# Mutating a nanobody against a TonB C-terminal domain-containing protein

Our target is a TonB C-terminal domain-containing protein from unclassified Acidobacteriota.

Target sequence: MGGVVGGLPQAPPPPARVVRIGGQLVAPRKVRDVQPVYPDLAVQSRVSAVVILEARVDTRGHVKTVTVLKGHPLFDDAALAAVKQWRYQPLLLNGEPTEFILTVTVLFNLQNR

Starting nanobody, numbered sequentially along the chain: QVQLVESGGGLVQAGGSLRLSCAASGITLSLYQNGWYRQAPGKERELVAGIPNSRGGTYYADSVKGRFTISRDNAKNTVYLQMNSLKPEDTAVYYCAAHERRPGGRSYWGQGTQVTVSS

Folding the sequences together gives this model.
């Protein structure tokens, strides 16, 4: 019958840190901005909308995950596809690269047609 | 080769119902954005209802909300438009379309089916 062999347990790693942008914490600059493609269905219907999303950005400034907070059936896929390609400067807290969450807005309007 | 074939159009009294079908071959409709469009004489073609290829949502033009329902049967590779409470202003040629999800992607269109709503 085997028992626990070895010394004391190691200290647990610090919890992964993800901070939410807001208040005193300002989002880093976006360094790669990919424009969404206006969907063919929306062009034909002459519909405009604003899609609000939440993005989680990793320690290297890459967008890891994106979720739609307030969407529109015609535009959500286009907004997701664009935001997933965005890049930010890394967020440094006390010199340490840190993941962050921010709310982003993607505007679809026909003025630019 | 890709083919979209509409059926189910015809003449109907105001207040009546019709169900349009669009059977696809050569593509899998669920991988595309699906739409029903209509064009009345002298008017621009307009999107009536759509299924974006993600999240399961549907879109309806204001003029048909609550009266029309778009649906898709993936096993039959067919998209439908159920049209209830029809009005004379719904008279048009109805077209089914499938749009690729990528920028500059290809669109496929059916030949159209006439819907005429009499008073």

Every structure and every effect on binding here is a computer prediction rather than a measurement.

## Trial 1: I51V and S54R

Judged against the starting design, I51V with S54R confers essentially no change in predicted binding. Both positions lie in the binder's CDR2. Residue 51 only grazes target Leu41, whether it is isoleucine or valine. You might expect arginine at 54 to pair with target Asp77, but it stays as peripheral as the serine. Binder Arg45, in the framework, gains a hydrogen bond to target Gln44, to no evident benefit. We keep the starting design.

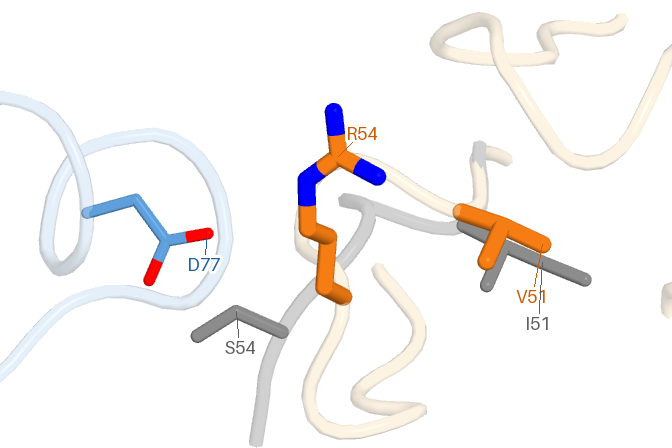
S54R and I51V near target Asp77, with old side chains in gray, new ones in orange and target residues in blue. In every panel, a dashed line is a polar contact in that particular model; some don't hold up in repeat predictions, and the text doesn't count them.

## Trial 2: Y59N and P103L

The variant carrying Y59N and P103L shows a loss in predicted affinity. Binder Tyr59, in CDR2, lays its ring against target Ser45, Val47, His72 and Leu74, while Pro103, in CDR3, rests on target Val37. The variant cannot be placed reliably, so we have no new contacts to inspect. A small, polar asparagine probably covers that patch poorly, but the leucine could also be responsible. We drop both.

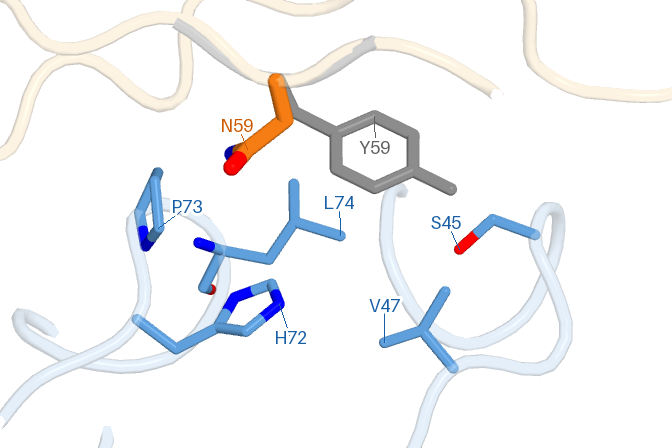
Y59N with target Ser45, Val47, His72, Pro73 and Leu74, the variant overlaid on the earlier design's pose.

## Trial 3: G57S

Binding after G57S is predicted to be about the same. Gly57, in the binder's CDR2, has no consistent contact with the target, and serine just brushes target Pro73. The loop seems to have room for a small side chain, but we do not carry it forward.

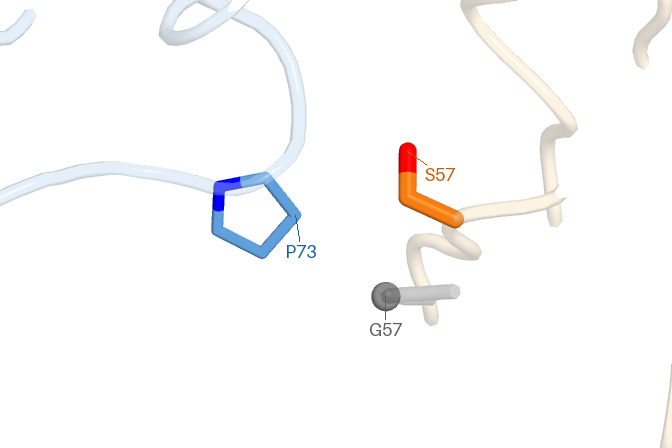
G57S beside target Pro73.

## Trial 4: H99S

The H99S variant is expected to keep roughly the affinity of the best design so far. His99, in the binder's CDR3, lies against target Asp40 and Leu41, so you might think losing its ring would be costly. The serine variant's pose is uncertain, however, and the contacts cannot tell us why it holds level. Histidine stays.

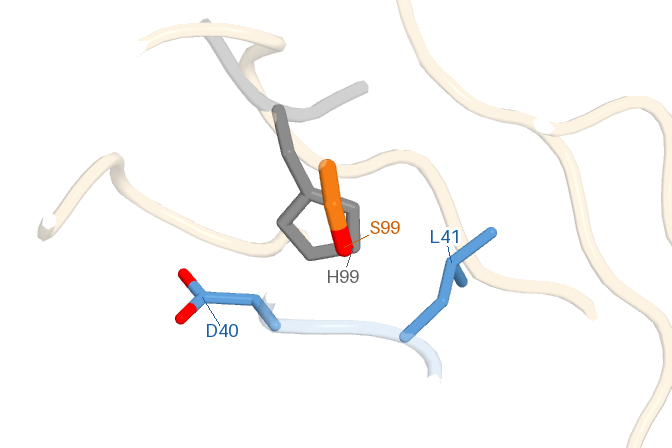
H99S with target Asp40 and Leu41.

## Trial 5: T58S and Y59D

Judged against the best design so far, T58S with Y59D confers diminished predicted binding. In the binder's CDR2, Thr58 only skims target Pro73, whereas Tyr59 covers the patch around target Val47 and Leu74. No dependable pose emerges for the variant. Twice now, a short polar replacement for this ring has accompanied a loss, and burying aspartate's charge would be expensive. That casts suspicion on position 59, although neither trial changes it alone. We discard the pair.

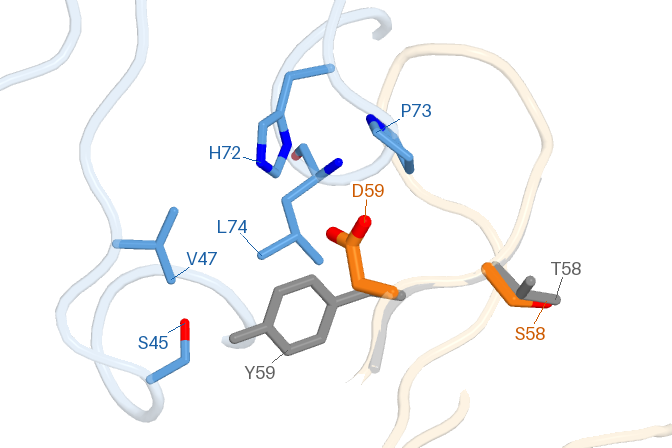
Y59D and T58S with target Ser45, Val47, His72, Pro73 and Leu74, the variant overlaid on the earlier design's pose.

## Trial 6: P103G

Variant P103G shows a gain in predicted affinity. The binder gives up proline's packing on target Val37, and glycine makes only light contact with target Val37, Tyr38 and Asp40. But look next door: the backbone of binder Gly104 now forms a hydrogen bond to target Asp40. Proline restricts a backbone and glycine frees it, so a plausible reading is that CDR3 can now settle against the aspartate. This becomes the best design so far.

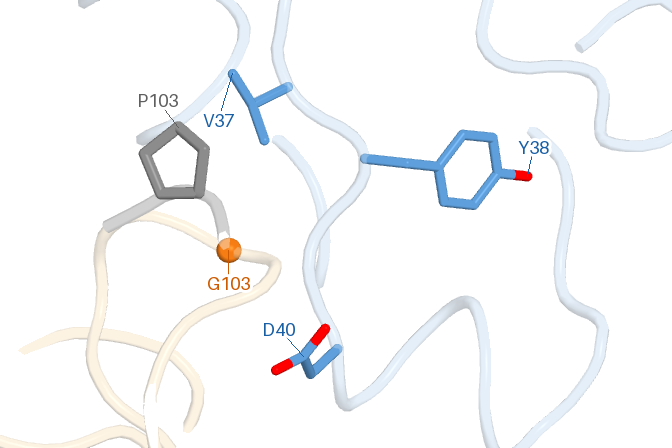
P103G with target Val37, Tyr38 and Asp40, the old binder overlaid on the new pose.

## Trial 7: N34L

Binding after N34L is modelled as about the same. This position in the binder's CDR1 has only marginal contact with target Leu41, before and after. Swapping a polar amide for a hydrophobic group adds no real packing against the target, and we keep asparagine.

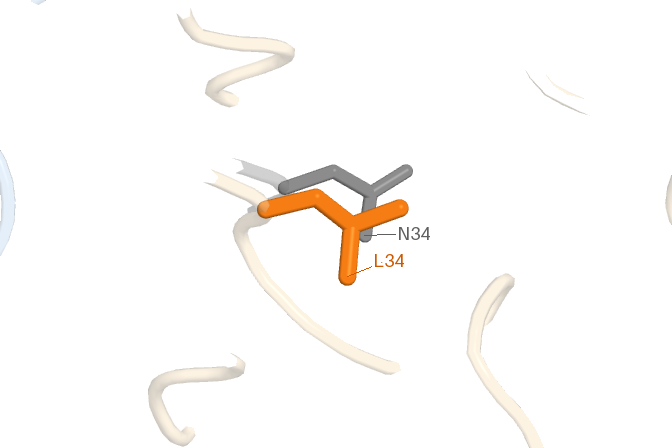
N34L, with no target residue close enough to be drawn.

## Trial 8: Y59W

The Y59W variant is predicted to roughly match the affinity of the best design so far. In the current pose, binder Tyr59 sits on target His72 and Leu74, and tryptophan sits on Val47 and Leu74. One aromatic ring apparently stands in for another, exchanging one neighbor while holding on to the leucine. With no clear gain, tyrosine remains.

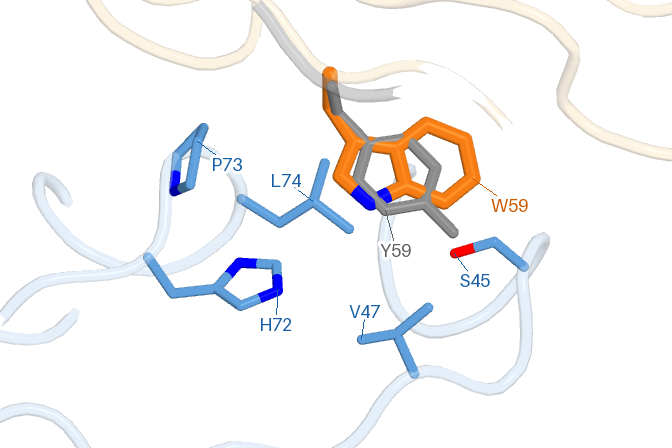
Y59W with target Ser45, Val47, His72, Pro73 and Leu74.

## Trial 9: Q33I and R55K

Judged against the best design so far, Q33I with R55K confers greatly diminished predicted binding. Binder Gln33, in CDR1, lies against target Leu41, and binder Arg55, in CDR2, forms a salt bridge with target Asp77. The variant has no trustworthy pose. Lysine keeps the charge, but lacks arginine's flat group of hydrogen bond donors. Isoleucine branches close to the backbone and may fit awkwardly. Either could explain the loss, and we keep neither.

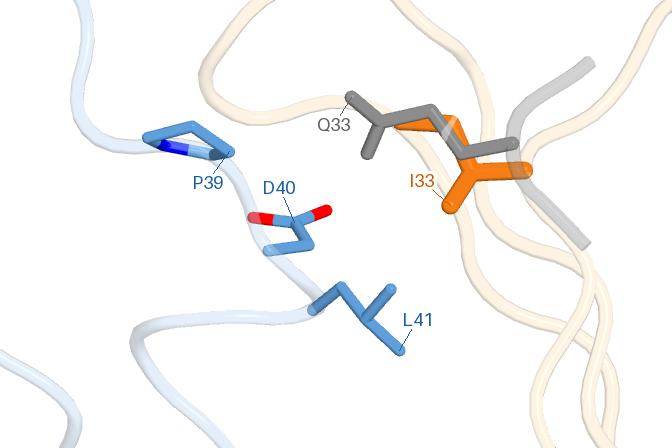
Q33I with target Pro39, Asp40 and Leu41.

## Trial 10: R55Y and G103L

The variant combining R55Y and G103L shows a loss in computed affinity. Tyrosine cannot supply the charge with which binder Arg55 engages target Asp77. Leucine adds bulk where binder Gly103 passes close to target Val37, Tyr38 and Asp40, and may hinder the loop's approach. The new pose is unresolved, so we cannot divide the blame. Both mutations are set aside.

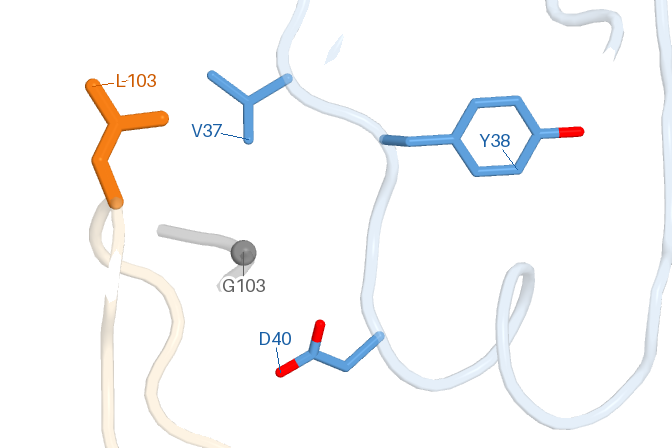
G103L with target Val37, Tyr38 and Asp40, the variant overlaid on the earlier design's pose.

## Trial 11: G105T

Binding after G105T is predicted to be weaker. Gly105, in the binder's CDR3, lightly touches target Asp40, while threonine keeps no regular contact with the target. So faint a contact hardly accounts for the loss. More likely, the branched side chain disfavors a loop shape that glycine allows. We retain glycine.

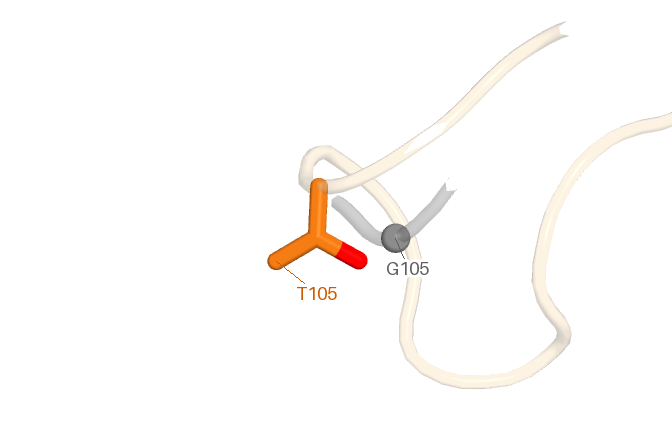
G105T, with no target residue near enough to be drawn.

## Trial 12: R102A and G103S

The variant with R102A and G103S is expected to lose affinity for the target. In the binder's CDR3, Arg102 just reaches target Val37, and Gly103 skirts Val37, Tyr38 and Asp40. We get no reliable placement for the variant. Even a small serine limits the backbone more than glycine does, which would fit our reading of this loop, but losing the arginine may matter too. Neither mutation goes forward.

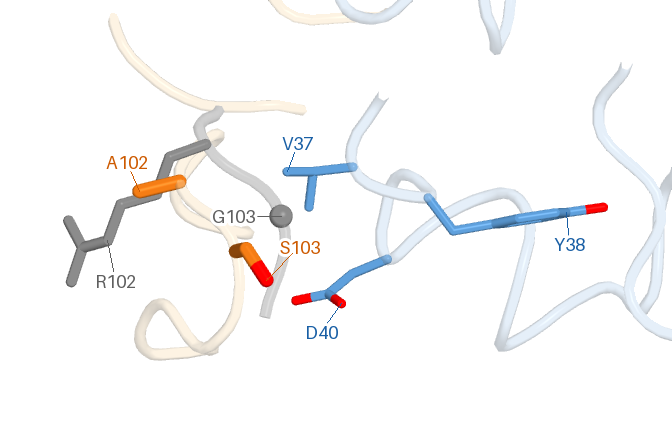
G103S and R102A with target Val37, Tyr38 and Asp40, the variant overlaid on the earlier design's pose.

## Trial 13: Y59W and H99F

Judged against the best design so far, Y59W with H99F confers improved predicted binding. Binder Trp59 lies on target Pro73 and Leu74, where tyrosine meets His72 and Leu74. Binder Phe99 keeps histidine's partners, target Asp40 and Leu41, but offers a more hydrophobic ring that should suit the leucine. In the framework, binder Tyr37 gains a hydrogen bond to the backbone of target Leu41 and loses its packing on target Gln44.

Remember that Y59W alone makes little difference on this same background. That points to the phenylalanine, either by itself or in cooperation with tryptophan. We carry both forward.

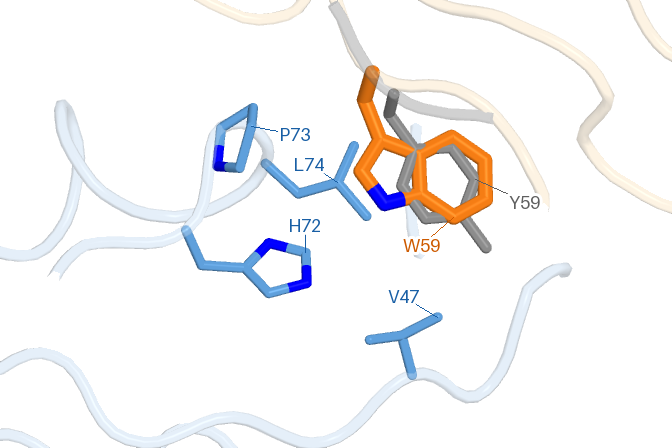
Y59W with target Val47, His72, Pro73 and Leu74.

## Trial 14: Q33N and N34L

The variant carrying Q33N and N34L shows a gain in predicted affinity. Shortening binder residue 33 reduces its packing on target Leu41 to a light touch, and residue 34 remains marginal to that same leucine. The contacts do not explain the improvement. Perhaps CDR1 now fits better with the neighboring loops. N34L alone is neutral in trial 7, but that is a different background, so we credit the pair and keep both.

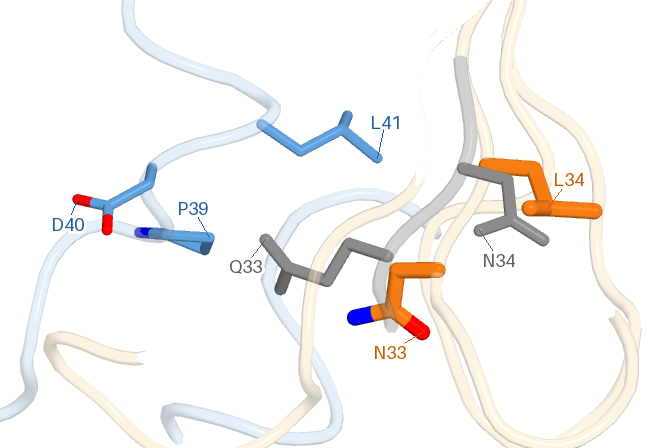
Q33N and N34L with target Pro39, Asp40 and Leu41.

## Trial 15: N53G and S54P

Binding after N53G and S54P is computed to be weaker. In the current design, binder Asn53 forms a hydrogen bond to the backbone of target Pro73, and binder Ser54 bonds to target Asp77 through both backbone and side chain. Glycine has no side chain to offer and only grazes Asp77. Proline presses against Asp77, but has neither a hydroxyl nor a backbone NH to donate.

Binder Pro52 also loses its packing on target Pro73. Binder Arg55 picks up a salt bridge, a backbone hydrogen bond and packing with target Asp77, yet these apparently do not make up for the losses. We leave both mutations behind.

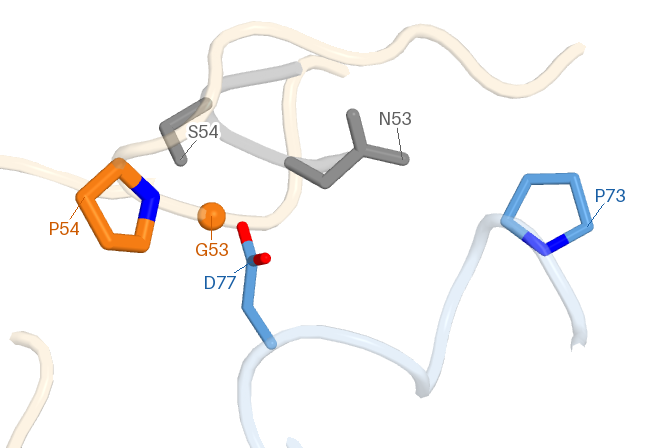
S54P and N53G with target Pro73 and Asp77.

## Trial 16: G57S

The G57S variant is predicted to gain affinity for the target. As in trial 3, a binder glycine with no consistent contact becomes a serine that brushes target Pro73. That contact cannot explain why the outcome differs this time. Serine may steady CDR2 in a way that helps only alongside the mutations acquired since, so a neutral result need not hold on a new background. We keep it.

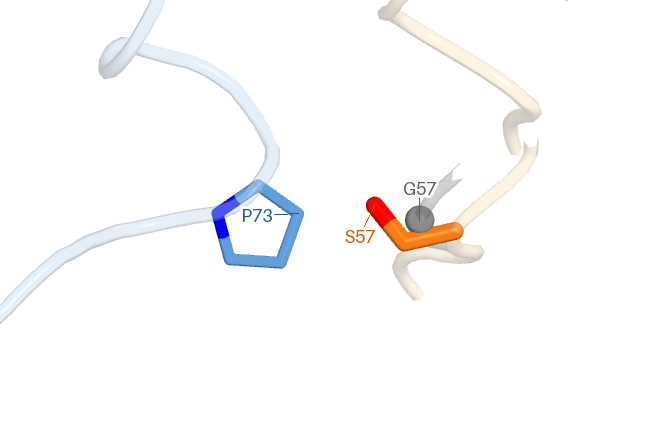
G57S next to target Pro73.

## The overall best design

The best design combines Q33N, N34L, G57S, Y59W, H99F and P103G. Its predicted binding is far better than that of the starting nanobody, although confidence in the modelled interface is only moderate.

Final sequence: QVQLVESGGGLVQAGGSLRLSCAASGITLSLYNLGWYRQAPGKERELVAGIPNSRGSTWYADSVKGRFTISRDNAKNTVYLQMNSLKPEDTAVYYCAAFERRGGGRSYWGQGTQVTVSS

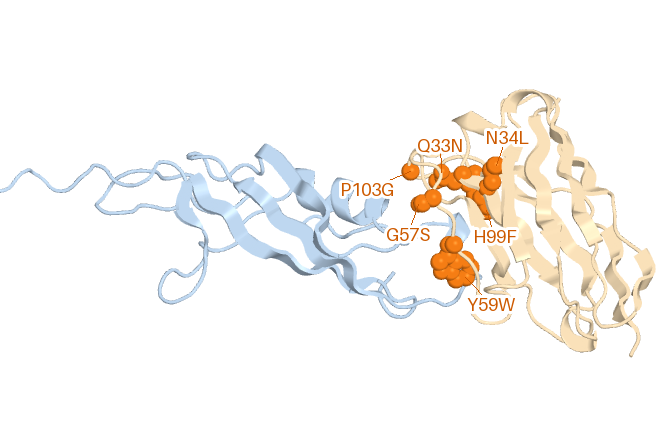
The whole final complex, with the target in pale blue, the binder in pale orange and side chains that differ from the start as orange spheres.

## What this target wants from a binder

First, the predictions favor hydrophobic cover for two target leucines. Leu41, on a helix, is met by binder Leu47, Pro52 and Phe99. Leu74, in a loop, is met by binder Pro52 and Trp59, with the tryptophan extending to target Ser45 and Val47. Position 59 accepts either tyrosine or tryptophan, while phenylalanine at 99 is favored in the company of tryptophan.

Second, they favor polar partners around that core. Binder Arg55 forms salt bridges with target Asp76 and Asp77, and binder Asn53 bonds to the backbone of target Pro73. The framework contributes too: its Glu44 pairs with target Arg46, its Arg45 and the backbone of its Leu47 bond to target Gln44, and its Tyr37 bonds to the backbone of target Leu41. Those framework positions are never varied, so their importance rests on the modelled structure alone.

Third, they favor glycine at binder positions 103 and 105, probably to let CDR3 approach target Asp40. Asn33 with Leu34, and Ser57, also help in the final context, for reasons the contacts leave open.

The predictions disfavor threonine at binder position 105. They also disfavor variants that put short polar residues at 59, replace Arg55, give position 103 a side chain, or remove the hydrogen bond donors at 53 and 54. Most of those warnings come from paired mutations, so treat them as cautions rather than verdicts on single residues.